Interviewer: We start with a 78-residue minibinder against a DUF2383 domain-containing protein from Cyclobacterium.

Target: MMNIEDNKLIQQIGEILEKNKDAEKGYNTAAENADDPELKELFLKRSNERKDFNIRLKREVDSNYGELSKEGTYKEALRRTWMDAKSFVAGKDDLFLLENVIRGETAALEEYEELMKAKHLPIMLSQIIQNHLIKIRTDIIQIKSMKQKLEK

Starting design: KKKKKDDDDDDDLDEELYELLIEIVAVFLKQLIIAIIEKAENGDDDDADEELEELIEYAYEDMEEFLKEIAEIMKKNQ

This is the structural model for those sequences.
């Protein structure tokens, strides 16, 4: 029955949408607390990119699944903010921010990898999800590189 | 100077970068192959051709951006 599989897929996508919203907010918080202006600018860019993830993903989901993407299909209770306010207490240095970003993005990457295991993903949706996954991997490596330079 | 504490920061990062490059290329080859197969199966349908061109364009745009970002990471790691 296509509706049961579609409901499970839409639930997984809803969790991804929440993770991207958490990342958008987390990058904004990291930018507010960053000391290095270059890092602050990077974090703001990443925040906008995660917002754009959801815009593109939601549009494609709506195109493929219509009403199922709106109500009764998301689970809200399991969301965890990877960048909550305690992680960005004033006075923490940029190294601490980079470590938290890596942790949060790694959790988001794991959700994307789980979604890619779904059977029957429409082709364009699959490409969007796969390209988001690669972007997150690229961003993690960039952040690790910046962390390494600060540790020297 | 070579405080290479053999921990996982330096060696793992280089390996992760190499694996990411391989993944980027593999993913775009897969996406191109899928688009080629779809075109071969629906090649005389104008609406299907337009959809497949969109798939191909999307794959190329992202590959260029990913490779550019990787090149910047490699430059900054020198």
């Amino acid at each position: 029955m296509m509706n049961i599989e579609d409901n499970k897929l839409i639930q997984q996508i809803g969790e991804i949408l929440e993770k991207n919203k958490d990342a958008e907010k987390g990058y904004n918080t990291a930018a507010e607390n960053a000391d290095d202006p270059e890092l602050k600018e990077l974090f703001l860019k990443r925040s906008n990119e995660r917002k754009d993830f959801n815009i593109r993903l939601k549009r494609e989901v709506d195109s493929n699944y219509g009403e199922l993407s709106k109500e009764g299909t998301y689970k809200e209770a399991l969301r965890r903010t990877w960048m909550d306010a305690k992680s960005f207490v004033a006075g923490k240095d940029d190294l601490f921010l980079l470590e938290n970003v890596i942790r949060g993005e790694t959790a988001a990457l794991e959700e994307y990898e789980e979604l890619m295991k779904a059977k029957h993903l429409p082709i364009m949706l699959s490409q969007i999800i796969q390209n988001h996954l690669i972007k997150i991997r690229t961003d993690i490596i960039q952040i690790k590189s910046m962390k390494q330079k600060l540790e020297k | 100077k070579k405080k290479k504490k053999d921990d996982d920061d330096d060696d793992d990062l280089d390996e992760e970068l190499y694996e990411l490059l391989i993944e980027i290329v593999a993913v775009f080859l897969k996406q191109l192959i899928i688009a080629i197969i779809e075109k071969a199966e629906n090649g005389d349908d104008d609406d299907a051709d337009e959809e497949l061109e969109e798939l191909i364009e999307y794959a190329y745009e992202d590959m260029e951006e990913f490779l550019k970002e990787i090149a910047e990471i490699m430059k900054k790691n020198q």

How does it sit?

Designer: Two binder helices lie along a helical stretch of the target, roughly I123 to K149. The first sets L13, L17, L20, I24 and V27 against a strip including the target's I134 and I141. The second contributes L55, Y58, F66 and I73. All structures and binding outcomes here are computed estimates, never measured. Residues numbered above 100 are the target's; the others are the binder's unless I say otherwise.

Interviewer: The first step is V27L+A59N. V27 rests on Q130 and I134, while A59 grazes Q127. Is this predicted to be deleterious?

Designer: Yes, deleterious. L27 keeps the same partners and N59 hydrogen-bonds to Q127, but Q31 loses its bond to N131, and I34 and E38 leave I123. The larger side chains may push that end away.

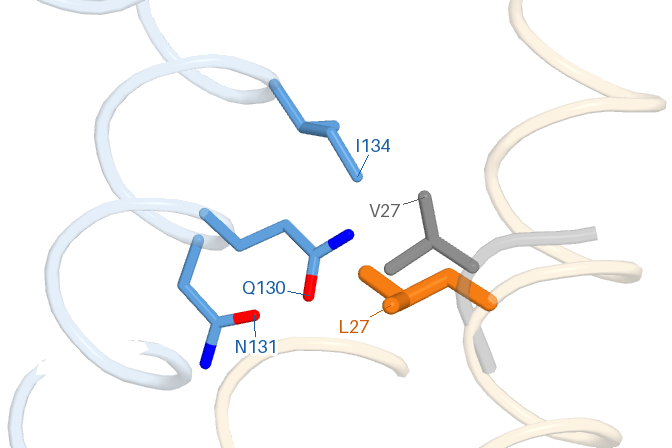
V27L beside Q130, N131 and I134, with the old side chain gray, the new one orange and target residues blue. Throughout, dashed lines are the polar contacts of just the one model drawn; the discussion ignores those that don't recur across predictions.

Interviewer: Q31 lies against Q127 and hydrogen-bonds to N131; E54 brushes M124. Is Q31Y+E54R modelled as good or bad for binding?

Designer: Good, and this becomes the incumbent, our best design so far. Y31 spreads across I123, Q127 and Q130 and hydrogen-bonds to S126, including its backbone. R54 still only brushes M124. Tyrosine's broad ring and hydroxyl seem the likelier cause, though the edits come together.

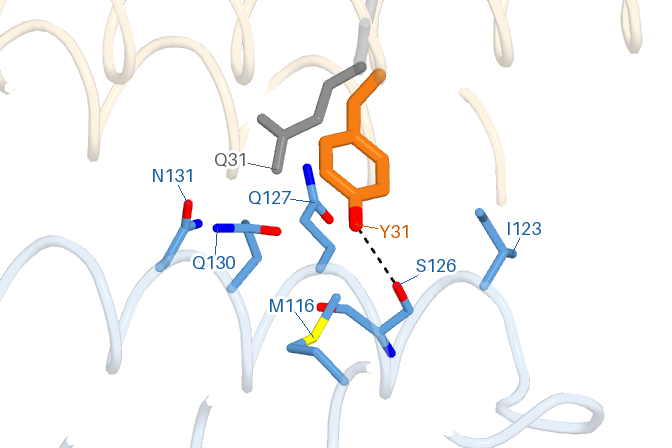
Q31Y among I123, S126, Q127, Q130 and N131.

Interviewer: L13 touches K144 and S145, R54 skims M124, and N77 hydrogen-bonds to S145. Explain what L13W+R54T+N77H is expected to do.

Designer: It impairs predicted binding. W13 adds I141 and a hydrogen bond to Q148, T54 settles on M124, and H77 keeps the S145 bond. L20 loses R137, but the contacts hardly explain the decline.

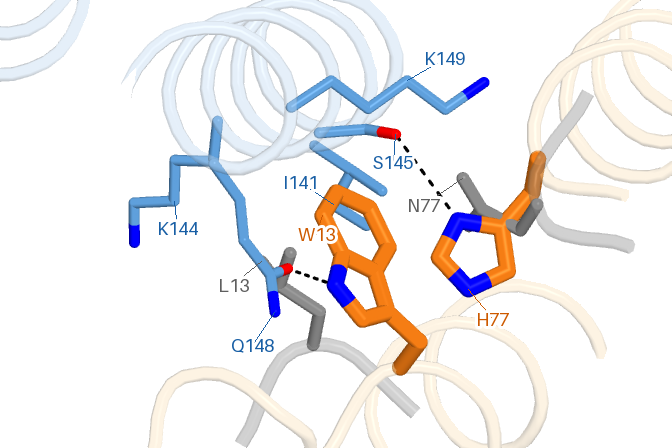
L13W and N77H near I141, K144, S145 and Q148.

Interviewer: L13 still touches K144 and S145, while Y58 now only grazes Q127 and the target's R56. Identify the predicted impact of L13I+Y58E.

Designer: Computed binding strength increases, and both edits join the incumbent. I13 keeps leucine's partners, while E58 forms a salt bridge with the target's R56. Replacing an underused ring with a complementary charge plausibly accounts for the gain.

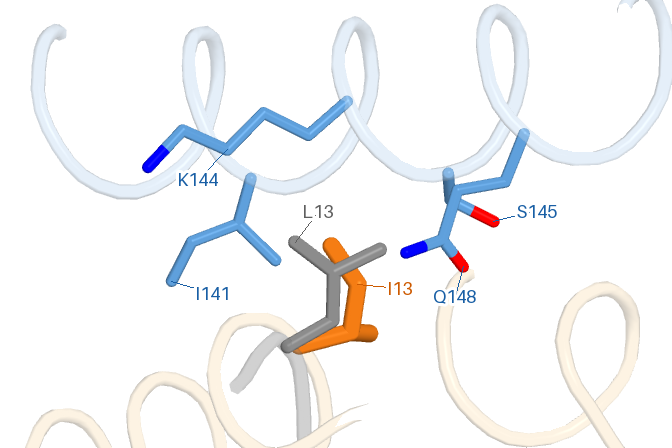
L13I beside K144 and S145.

Interviewer: E38 touches I123; L55 covers I123, M124 and Q127; F66 covers N131, I134 and K135. Does E38Q+L55M+F66V help or hurt in the model?

Designer: It hurts. Q38 scarcely reaches M124, M55 shifts to M124 and I128, and V66 to K135 and T138. Y31 loses its S126 bonds. Despite new contacts elsewhere, weaker coverage of I123 and I134 may be costly.

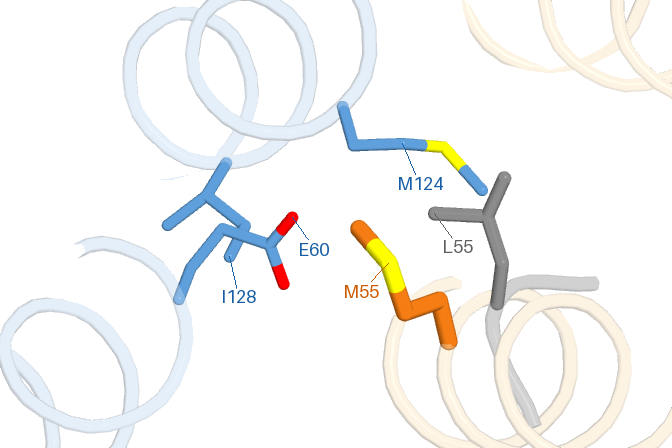
L55M near M124 and I128, with the old binder laid onto the new pose.

Interviewer: L20 sits against R137, T138 and I141, and E38 against I123. Is L20F+E38D expected to be deleterious?

Designer: Yes, severely. F20 adds I134, but the shorter D38 has no lasting contact, and E16 loses its salt bridge to K144. The ring may be too bulky for a close fit.

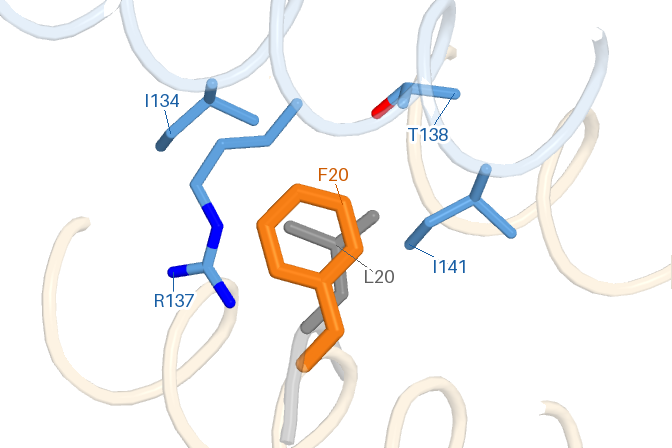
L20F against I134, R137, T138 and I141.

Interviewer: In the incumbent, R54 touches M124 and pairs with the target's E60, while E58 pairs with the target's R56. Is the prediction for R54Y+E58L good or bad?

Designer: Very bad. The binder can no longer be placed reliably, so new contacts are unknown. Removing both charges presumably gives up a useful hold on this neighbouring target helix.

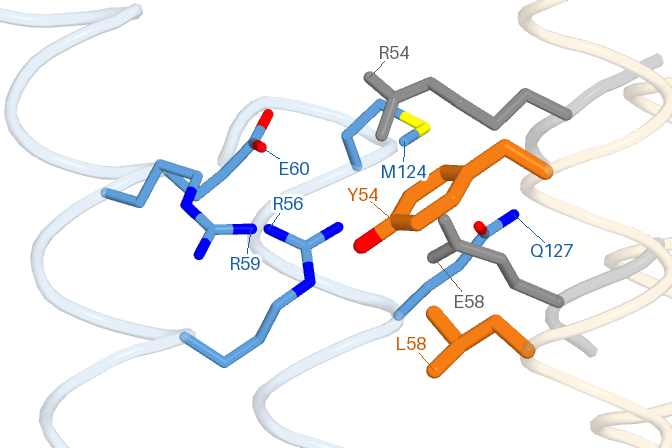
R54Y and E58L near the target's R56, E60 and M124.

Interviewer: E23 forms a salt bridge with R137, and I24 rests on I134. What does E23Q+I24M do to modelled binding?

Designer: It impairs it. Q23 meets I134 and M24 adds N131, but the R137 bridge disappears, as do the E16–K144 bridge and L20's contact with I141. Losing the charge is one plausible cause; the longer methionine may also unsettle the helix.

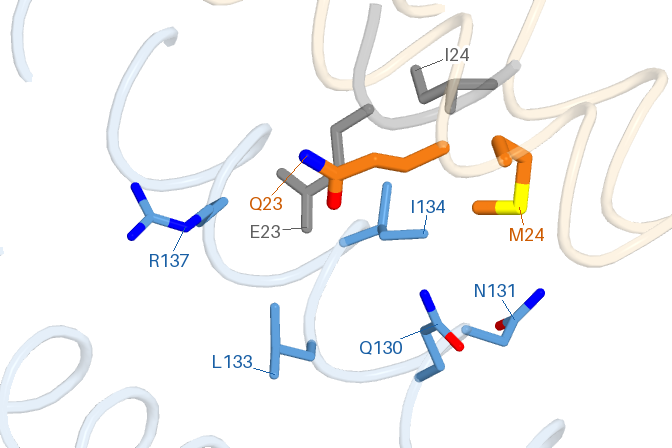
E23Q and I24M near N131, I134 and R137.

Interviewer: I13 contacts K144 and S145; I70 just reaches T138. What impact is predicted for I13W+I70L?

Designer: Computed binding strength decreases sharply. W13 adds I141 while E16 loses it, and L70 makes no consistent contact. Tryptophan at 13 again accompanies a decline, perhaps because it crowds its neighbours.

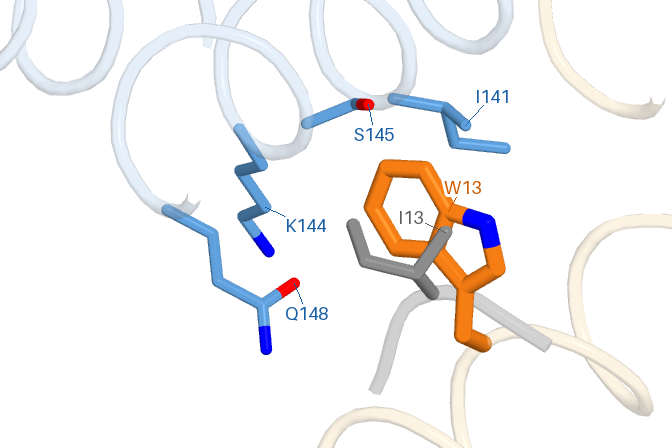
I13W beside I141, K144 and S145.

Interviewer: I34 touches I123, A59 grazes Q127, and F66 spans N131, I134 and K135. Is I34V+A59I+F66I expected to help or hurt?

Designer: Hurt. V34 retains I123, I59 presses on Q127, and I66 trades N131 for T138. Y31 loses a bond to S126, and L55 leaves I123. The second helix may sit less well, but no single edit can be blamed.

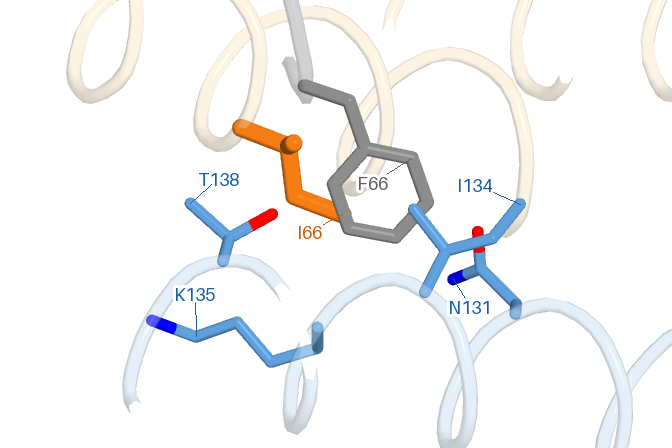
F66I among N131, I134, K135 and T138.

Interviewer: Y31 lies on S126, Q127 and Q130, hydrogen-bonding to the first two. E38 touches I123, and R54 engages M124 and the target's E60. Is Y31H+E38I+R54K deleterious by prediction?

Designer: Yes. H31 only rests on Q127, I38 has no stable partner, and K54 skims M124 without the salt bridge. Histidine probably lacks tyrosine's reach, and lysine's charge alone does not reproduce arginine's contacts.

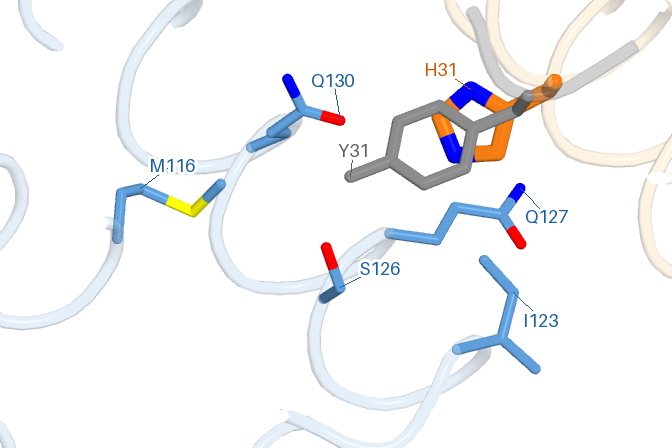
Y31H near S126, Q127 and Q130.

Interviewer: E16 lies on I141 and pairs with K144; I70 just reaches T138. Is E16A+I70L computed to be good or bad?

Designer: Neither, so the incumbent stays. A16 keeps I141 and L70 has no consistent contact. The K144 bridge looks dispensable, although new contacts, including E69 pairing with the target's R46, may compensate. Tolerance of I70L here also casts more suspicion on W13.

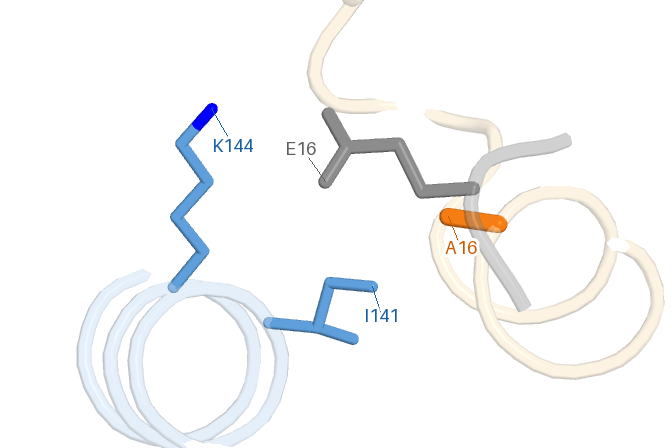
E16A beside I141 and K144.

Interviewer: L20 contacts R137, T138 and I141; V27 contacts Q130 and I134. Explain the expected effect of L20W+V27W.

Designer: It greatly impairs predicted binding. Both rings keep the old partners, and W20 adds I134 and a hydrogen bond to T138. However, Y31 loses Q130 and the S126 backbone, and R54 leaves M124. That much bulk probably props the helices apart.

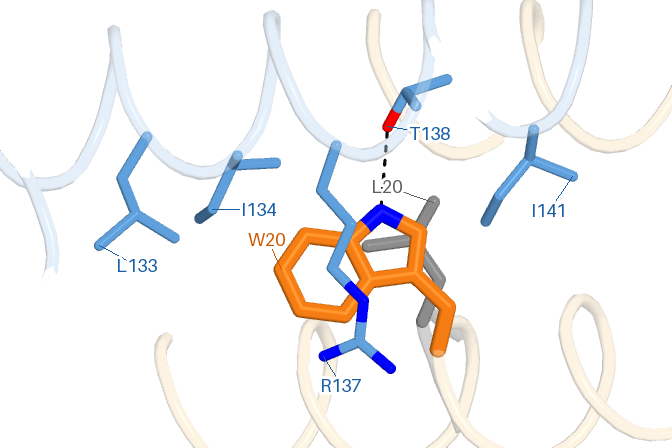
L20W against I134, R137, T138 and I141.

Interviewer: D6 is in a loop with no regular target contact, and N77 hydrogen-bonds to S145. How does D6Q+N77L affect modelled binding strength?

Designer: It is essentially unaffected, and neither edit is kept. Q6 stays unengaged, L77 merely brushes S145, and R54 loses M124. The hydrogen bond at this edge apparently contributes little.

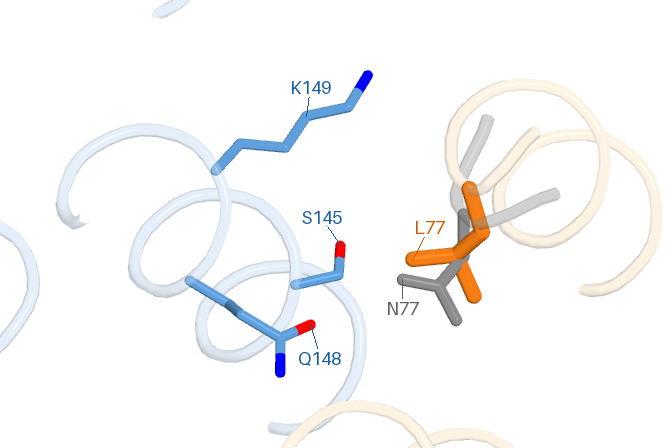
N77L near S145, Q148 and K149.

Interviewer: L20 rests on R137, T138 and I141, and E23 pairs with R137. In the prediction, does L20R+E23R help or hurt?

Designer: It hurts badly, leaving no trustworthy arrangement of the complex. Two positive charges near R137 would likely repel it, while also replacing a hydrophobic contact and a salt bridge.

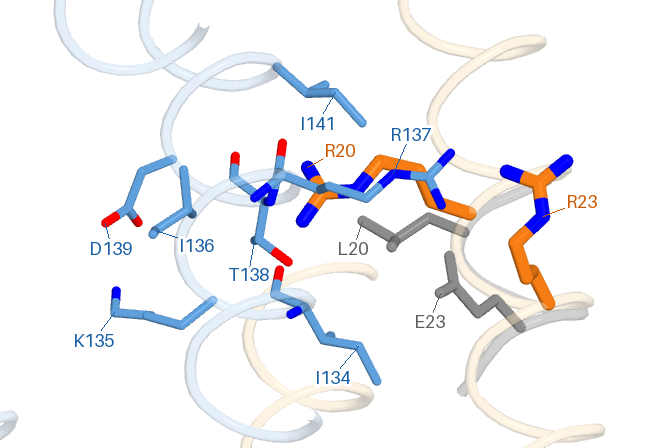
L20R and E23R near R137, T138 and I141, with the variant laid onto the earlier design's pose.

Interviewer: E16 engages I141 and K144. K76 pairs with the target's E38 and hydrogen-bonds through its backbone to K149. Is E16Y+K76R predicted to be deleterious?

Designer: Yes, deleterious. R76 preserves both interactions, and Y16 keeps I141 without the K144 bridge. The alanine variant tolerates losing that bridge, so added bulk is a possibility, but the contacts leave the cause unclear.

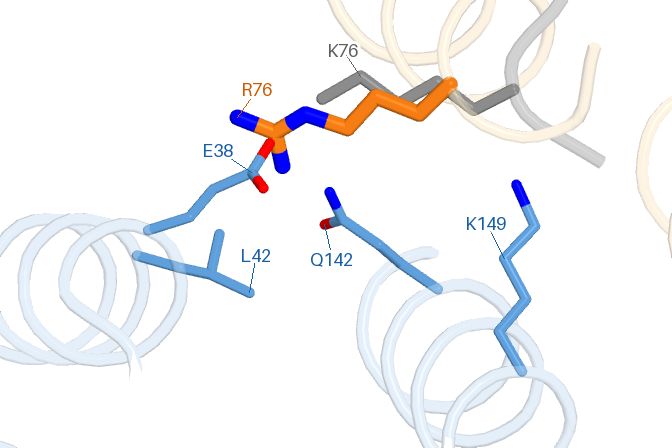
K76R near the target's E38 and K149.

Interviewer: V27 touches Q130 and I134, E51 grazes M124, and K76 holds the target's E38 and K149. Is V27T+E51L+K76S expected to be good or bad?

Designer: Good, and all three enter the incumbent. T27, close to valine in size, keeps both partners. L51 settles on M124, and S76 keeps the backbone bond while giving up the salt bridge. E23 gains packing against I134 and R137, though L20 leaves R137. Leucine against methionine is an attractive hydrophobic explanation, but nothing isolates it.

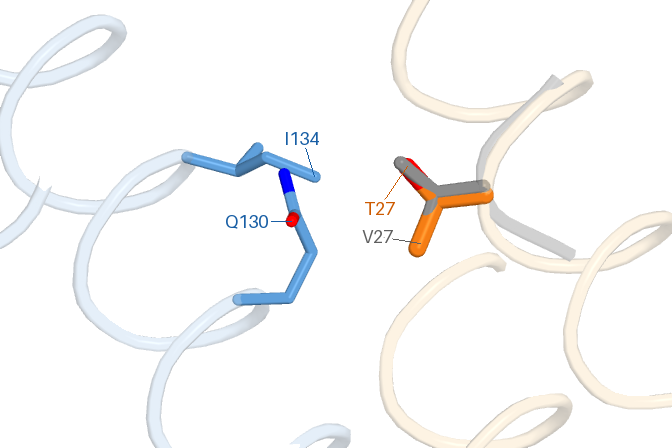
V27T beside Q130 and I134.

Interviewer: E23 now hydrogen-bonds to Q130, lies on I134 and R137, and pairs with R137. F66 covers N131, I134 and K135. What does E23N+F66W do to predicted binding?

Designer: It impairs it heavily. N23 only skims R137, while W66 has the same partners as phenylalanine. Shorter, neutral asparagine gives up a whole network, the likelier cause, although tryptophan's size may contribute.

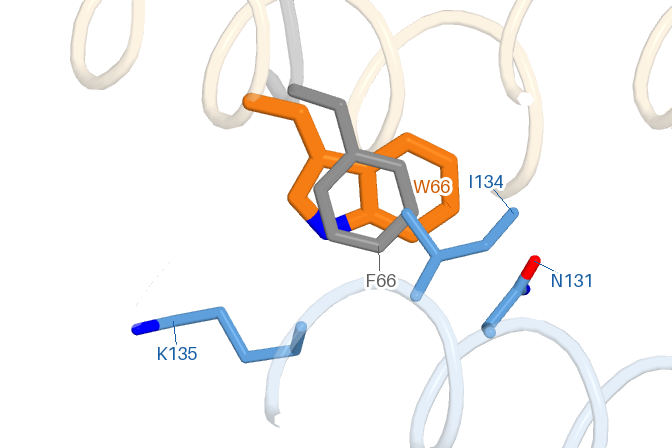
F66W against N131, I134 and K135.

Interviewer: Which design comes out best overall?

Designer: The one carrying L13I+V27T+Q31Y+E51L+E54R+Y58E+K76S. It is predicted to bind far better than the start, with a confidently modelled interface.

Final design: KKKKKDDDDDDDIDEELYELLIEIVATFLKYLIIAIIEKAENGDDDDADELLERLIEEAYEDMEEFLKEIAEIMKSNQ

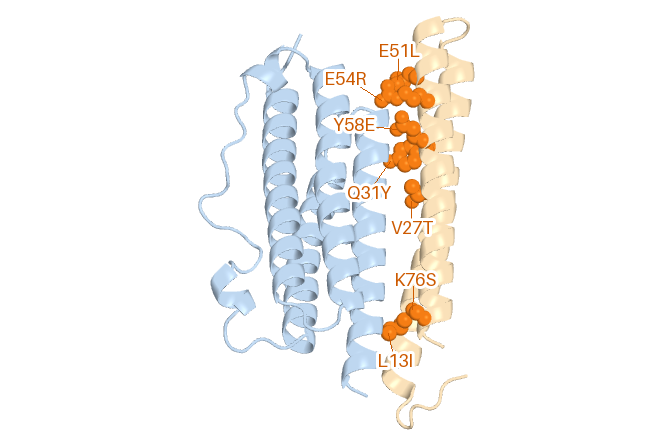
The final complex, with the target pale blue, the binder pale orange and side chains that differ from the start as orange spheres.

Interviewer: So what does this target want from a binder?

Designer: With the caution that every step combines edits, the predictions favor modest side chains along the I134–I141 strip: I13, L17, L20, I24 and T27. They favor tyrosine at 31 for packing and hydrogen bonding around S126 and Q127, hydrophobic I34, L51 and L55 over I123 and M124, and phenylalanine at 66 across N131, I134 and K135.

Around that core they favor matched charges: E23 with R137, R54 with the target's E60, and E58 and D62 with the target's R56. The salt bridges from 16 and 76 and the hydrogen bond from 77 look more expendable.

They disfavor large rings at 13, 20 and 27, positive charges facing R137, and removing the charges at 23, 54 and 58. A bigger side chain can touch more of this target and still accompany weaker predicted binding, so check what its neighbours lose.